# Reading mutations at a minibinder–cupin interface

The target is a cupin from Pseudomonadota, a member of a protein family known for its β-barrel fold.

Target sequence, possibly one domain of a larger protein: MPQNIFHQSSPPATGERFEPLHTQPGLLIERIISSPRIAHTEYIQPQDEWVLLLQGEAALDVAGKTVTLQSGDYLFIPAQTPHTVLEVSDGAIWLAVHIGGGV

Starting minibinder, 82 residues: SFFDGLGLSPEQRRFAEQTVIQISGILRRIRDYLRENGVSDSREIRLYIAPFLDNNRILLEQRGFSGDQADRIVEEILRRAN

The site spans target strand residues, including Phe18, Pro20 to Gln24, Leu27, Leu28, Glu30 and His98, and the loops around Gly26, Pro46, Gln80 and Gly100. The binder meets this surface with helices 2 and 3.

All structures and binding outcomes here come from computation, and none has been measured. Each variant mutates the binder and is built on and compared with the running best, initially the starting design.

## 1. R29F+L47I+Y48I

Binder Arg29 touches target Phe18 and forms a salt bridge with Glu30. Binder Leu47 grazes target Pro25, while Tyr48 lies along target Thr23 to Pro25. What does R29F+L47I+Y48I do?

Prediction: The variant binds worse in the model and cannot be placed reliably. Losing the salt bridge or the tyrosine ring could each contribute.

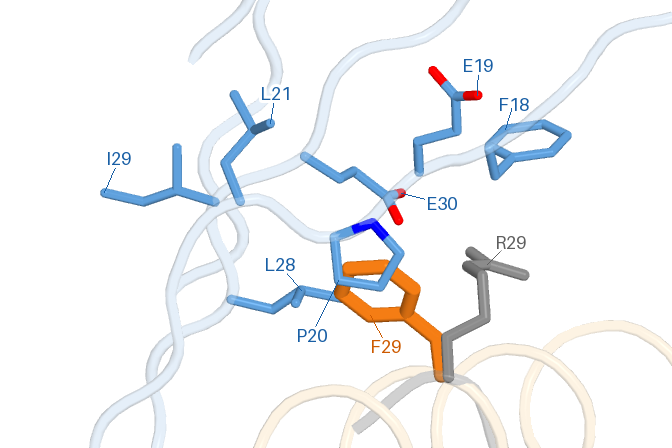
R29F laid onto the earlier pose near target Phe18 and Glu30, with the old side chain gray, the new one orange and target residues blue. In every panel, a dashed line is a polar contact in that particular model; the description keeps to bonds found in a majority of the models.

## 2. Y48F

On helix 3, Tyr48 contacts target Thr23, Gln24 and Pro25, and its backbone hydrogen-bonds to that of Gly26. What happens when Y48F removes only its hydroxyl?

Prediction: Predicted affinity decreases, and no dependable pose emerges. The hydroxyl seems to matter, although the known hydrogen bond uses the backbone and cannot explain why.

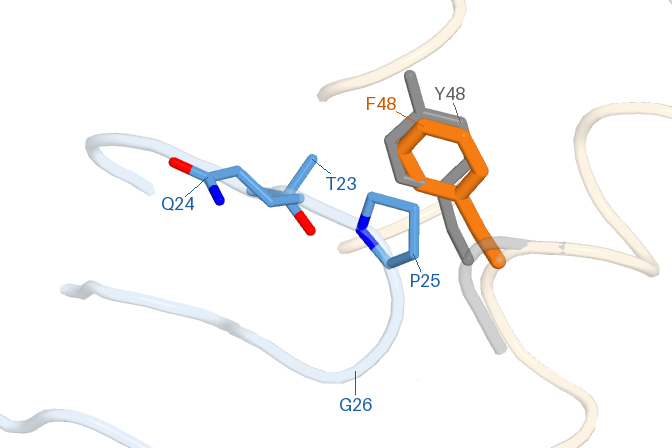
Y48F laid onto the earlier pose beside target Thr23 to Gly26.

## 3. Y48L

Y48L puts an aliphatic side chain where Tyr48 meets target Thr23 to Pro25. How does leucine compare?

Prediction: The modelled interaction gets weaker, and the binder's placement is uncertain. Leucine probably cannot reproduce the fit of tyrosine's flat ring and polar tip.

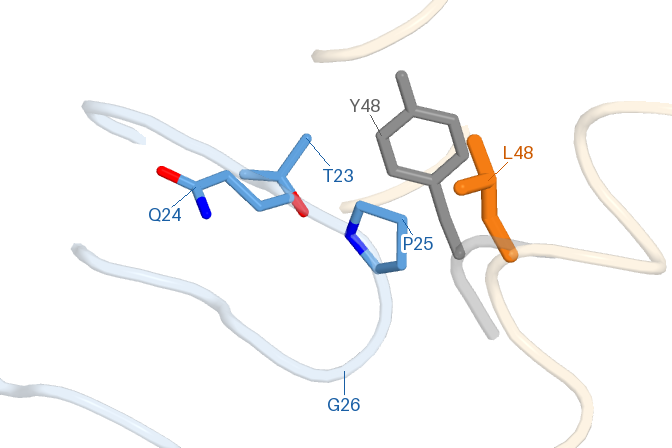
Y48L laid onto the earlier pose beside target Thr23 to Gly26.

## 4. R29I+F52L+N55R

Binder Arg29 pairs with target Glu30, Phe52 rests on target Gly26, Leu27, His98 and Gly100, and Asn55 hydrogen-bonds to the target's Pro46 backbone. What follows from R29I+F52L+N55R?

Prediction: The predicted effect is negative, with no reliable pose. A charge pair, an aromatic contact and a hydrogen bond are all at risk, so no single cause can be assigned.

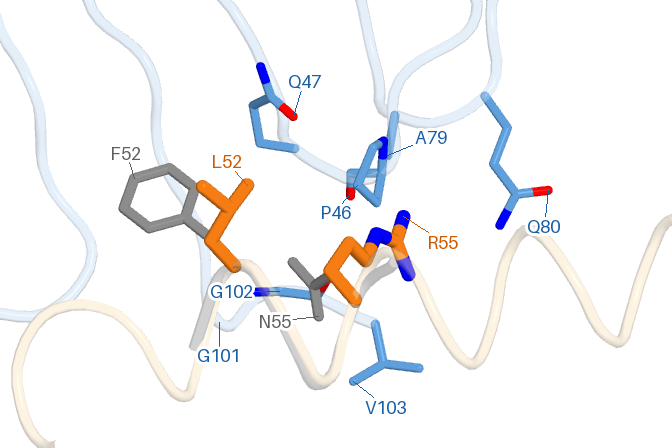
N55R and F52L laid onto the earlier pose near target Pro46, Gln47 and Gly101.

## 5. I26F

Ile26, on helix 2, touches target His98. What does an aromatic ring do here, in I26F?

Prediction: This variant is predicted to bind far better and becomes the running best. Phe26 reaches target Leu28 as well as His98, suggesting that the larger ring fills space between them. Binder Gln22 and Asn55 also gain hydrogen bonds to the target backbone, at Glu42 and Gly101 respectively.

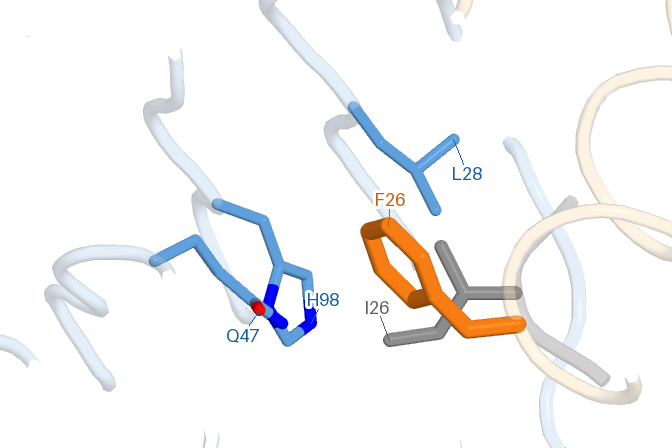
I26F with target Leu28, Gln47 and His98.

## 6. F26T

Binder Phe26 now spans target Leu28 and His98. How does F26T, with its small polar side chain, fare?

Prediction: Predicted affinity decreases sharply. Thr26 only brushes target Leu28, and binder Gln18 and Asn55 lose their hydrogen bonds to target Glu42 and Gly101. Threonine, like isoleucine, appears too short to cover this patch.

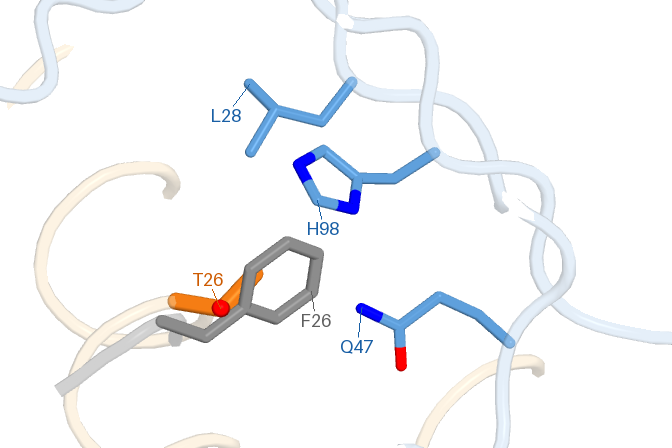
F26T with target Leu28, Gln47 and His98.

## 7. I30L+Y48S+N55V

Binder Ile30 touches target Leu28, Tyr48 lines target Thr23 to Pro25, and Asn55 hydrogen-bonds to the target backbone at Pro46 and Gly101. What is the effect of I30L+Y48S+N55V?

Prediction: The combination is computed to be strongly unfavorable, and its pose is unresolved. Serine lacks the ring and valine cannot make side-chain hydrogen bonds, so either may contribute, as may the new shape at position 30.

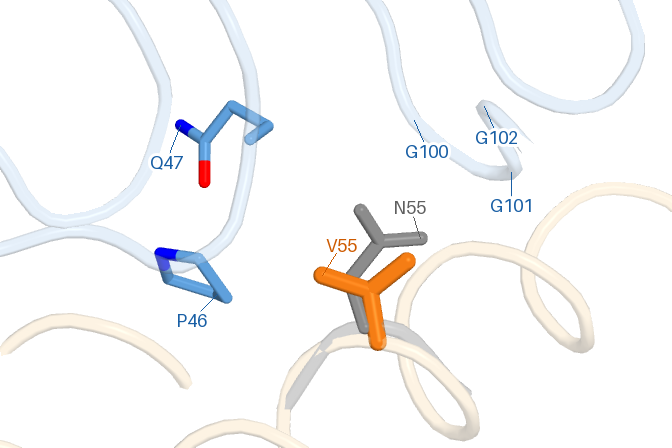
N55V laid onto the earlier pose near target Pro46, Gly100 and Gly101.

## 8. L59A

Leu59, on helix 3, contacts target Pro46 and Gln80. What happens when L59A trims it to a methyl group?

Prediction: The modelled interaction gets stronger, and Ala59 joins Phe26 in the running best. Alanine keeps only the contact with target Gln80, so the contacts do not explain the gain.

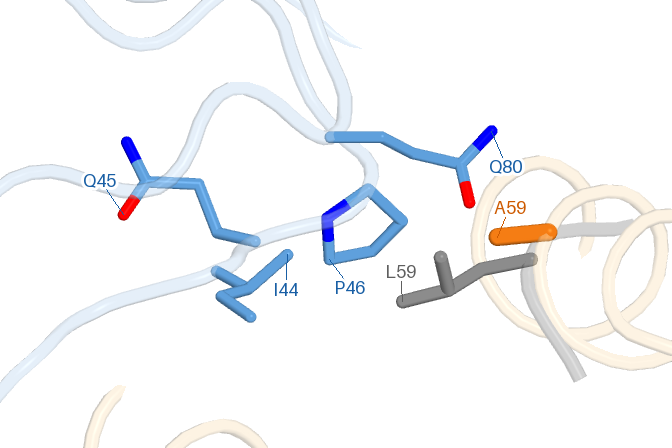
L59A with target Ile44 to Pro46 and Gln80.

## 9. L47E

Leu47, on helix 3, makes only glancing contact with target Pro25. What does a negative charge do there, in L47E?

Prediction: The variant is predicted to bind far worse. Glu47 has no lasting target contact, and binder Phe15 loses its hold on target Ile44. The binder may shift, but the local contacts do not account for so large an effect.

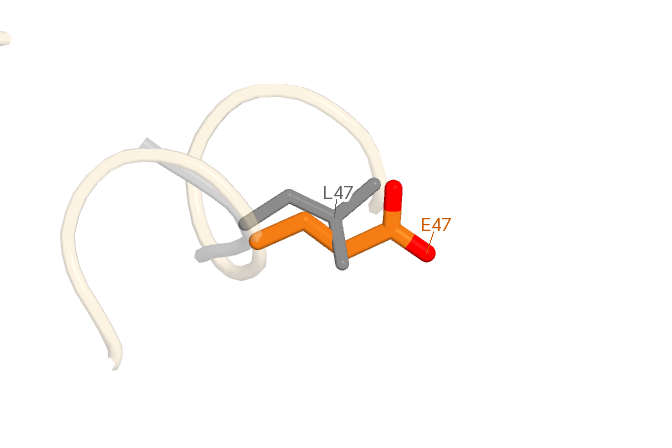
L47E, with the old binder laid onto the new pose and no target residue close enough to draw.

## 10. I30R+Y33W+A59M

Binder Ile30 touches target Leu28, and Ala59 touches target Gln80. Binder Tyr33 covers target Pro20 to Thr23 and hydrogen-bonds to the Leu21 backbone. What comes of enlarging all three with I30R+Y33W+A59M?

Prediction: The predicted effect is strongly negative, and no trustworthy pose results. A charge beside target Leu28 and the loss of tyrosine's hydroxyl are plausible causes, though neither is tested alone.

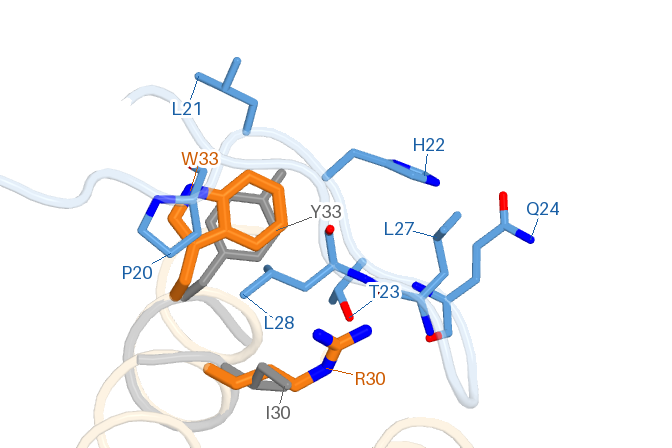
Y33W and I30R laid onto the earlier pose near target Pro20 to Gln24 and Leu28.

## 11. T19L+I23Q+L47E

On helix 2, Thr19 has no consistent target contact and Ile23 touches target Pro46. On helix 3, Leu47 skims target Pro25. How does T19L+I23Q+L47E fare?

Prediction: Predicted affinity increases, and all three mutations enter the running best. Leu19 and Gln23 both contact target Pro46, Gln23 hydrogen-bonds to target Gln47, and Glu47 only grazes target Pro25. Since L47E alone is computed to be strongly unfavorable, the gain probably comes from one or both helix 2 mutations.

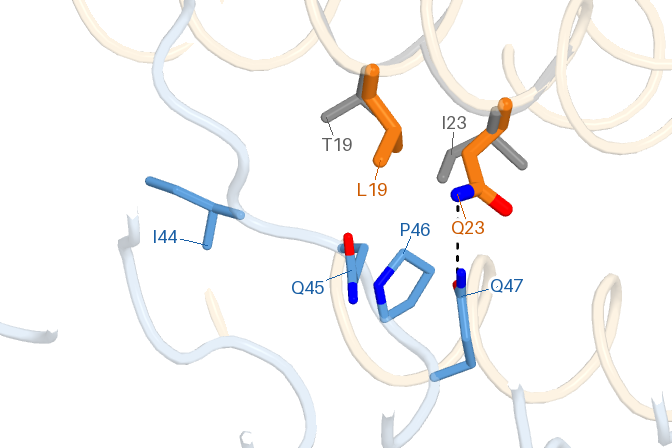
I23Q and T19L with target Ile44 to Gln47.

## 12. I30N+F52H+N55L

Binder Ile30 meets target Leu28, and Phe52 sits against target Gly26, Leu27, Gln47, His98 and Gly100. Binder Asn55 hydrogen-bonds to the target's Gly101 backbone. What happens when I30N+F52H+N55L changes the polarity of each?

Prediction: The modelled interaction gets much weaker, and the binder adopts a different pose. Asn30 touches target Phe18, His52 touches target Leu28 and hydrogen-bonds to Glu30, and Leu55 takes over much of the surface Phe52 covered. The earlier pattern of polar and nonpolar groups likely helps align the helices.

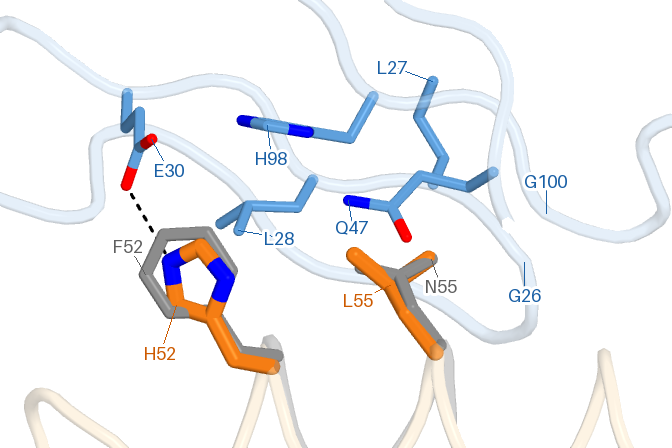
N55L and F52H near target Leu28, Glu30 and His98, with the old binder laid onto the new pose.

## 13. A59G

Binder Ala59 touches target Gln80. What does removing its methyl group with A59G do?

Prediction: Predicted affinity is about unchanged, and the running best keeps alanine. Gly59 scarcely reaches target Gln80, binder Gln62 loses its hydrogen bond to that residue, and binder Leu19 leaves target Pro46. These contacts seem to carry little weight.

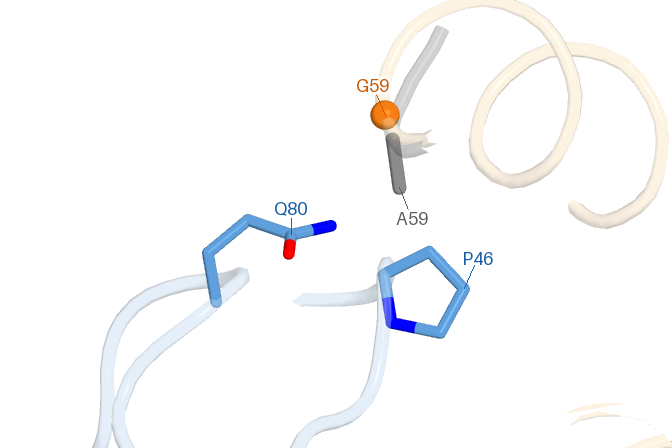
A59G with target Pro46 and Gln80.

## 14. I30F

Ile30, on helix 2, leans on target Leu28. How does the larger ring of I30F compare?

Prediction: The mutation is computed to be unfavorable. Phe30 touches target Thr23, Leu27 and Leu28, and binder Phe52 gains target Ile99. However, binder Leu34 loses target Thr23, and binder Phe15 loses target Ile44. The ring may win its contacts by displacing other parts of helix 2.

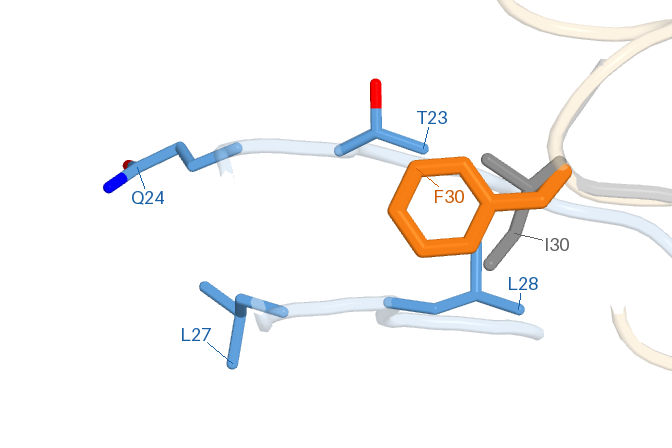
I30F with target Thr23, Gln24, Leu27 and Leu28.

## 15. L19K+I30V+F52M

Binder Leu19 contacts target Pro46, Ile30 contacts target Leu28, and Phe52 covers the patch around target Gly26 and His98. What results from L19K+I30V+F52M?

Prediction: This variant is predicted to bind far worse, and the model cannot settle on a placement. Adding a charge, shortening a side chain and removing a ring could each disturb nonpolar packing.

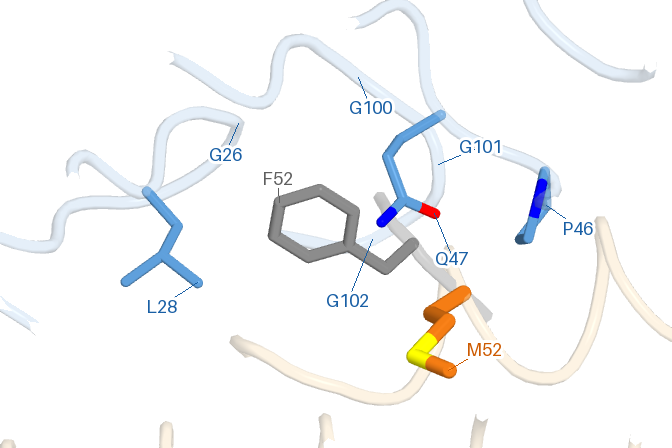
F52M with target Gly26, Leu28, Gln47 and Gly100.

## 16. A59M

Binder Ala59 reaches only target Gln80. What does the long, flexible side chain of A59M bring?

Prediction: The predicted effect is roughly neutral, so alanine stays. Met59 contacts target Ile44, Gln45, Pro46 and Gln80, while binder Leu19 loses target Pro46. The two side chains may compete for the same surface.

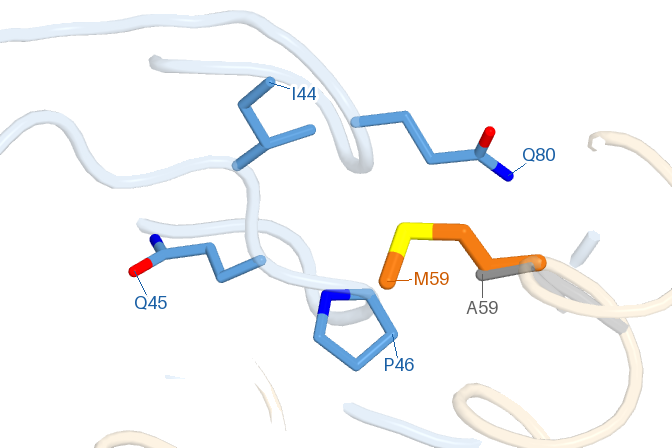
A59M with target Ile44 to Pro46 and Gln80.

## 17. F52Q

Phe52, on helix 3, contacts target Gly26, Leu27, Gln47, His98 and Gly100. What happens when F52Q exchanges the ring for an amide?

Prediction: Predicted affinity decreases steeply. Gln52 touches and hydrogen-bonds to target Gln47 alone, and binder Leu19 loses target Pro46. The hydrogen bond apparently cannot replace the ring's broad packing.

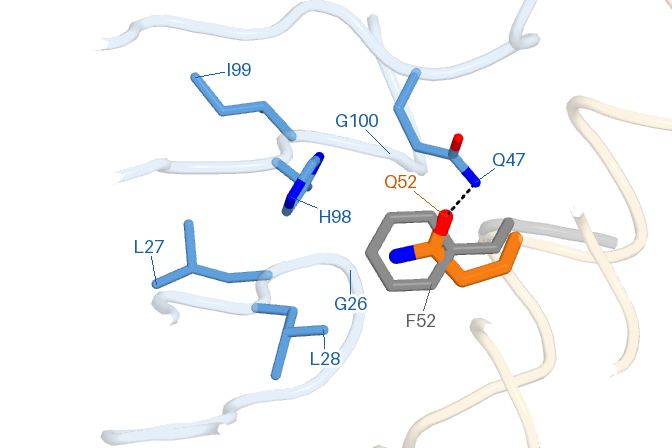
F52Q with target Gly26, Leu27, Gln47, His98 and Gly100.

## The overall best design

Variant 11 is the overall best. It carries T19L+I23Q+I26F+L47E+L59A, has a confidently modelled interface and is predicted to bind far better than the start.

Final sequence: SFFDGLGLSPEQRRFAEQLVIQQSGFLRRIRDYLRENGVSDSREIREYIAPFLDNNRIALEQRGFSGDQADRIVEEILRRAN

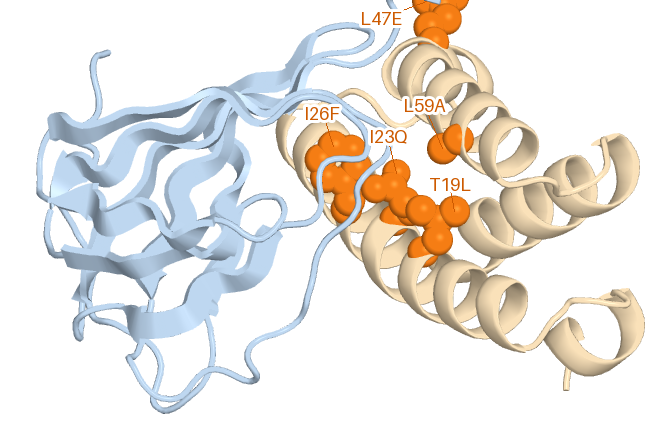
The whole final complex, with the target pale blue, the binder pale orange and side chains that differ from the start as orange spheres.

## What this target wants from a binder

The predictions favor phenylalanine at binder positions 26 and 52, where both rings meet target His98 and together cover Gly26 to Leu28. A smaller polar residue at either carries a large predicted cost. They also favor tyrosine over phenylalanine or leucine at position 48, along target Thr23 to Pro25, and isoleucine over phenylalanine at position 30, against target Leu28.

Around this core, the favored design pairs binder Arg29 with target Glu30 and directs Tyr33 and Asn55 at the target backbone. These three change only in combinations, so their individual importance is uncertain. Binder Leu19 and Gln23 together appear to suit the target loop at Pro46 and Gln47. Position 59 is more tolerant: alanine is predicted to do better than leucine, with glycine and methionine about equal to alanine.

The predictions argue against removing the central rings, crowding position 30 or introducing Glu47 on its own. They favor designs that preserve the aromatic core and its polar surroundings, and extra contacts do not necessarily help when they come at the expense of existing ones.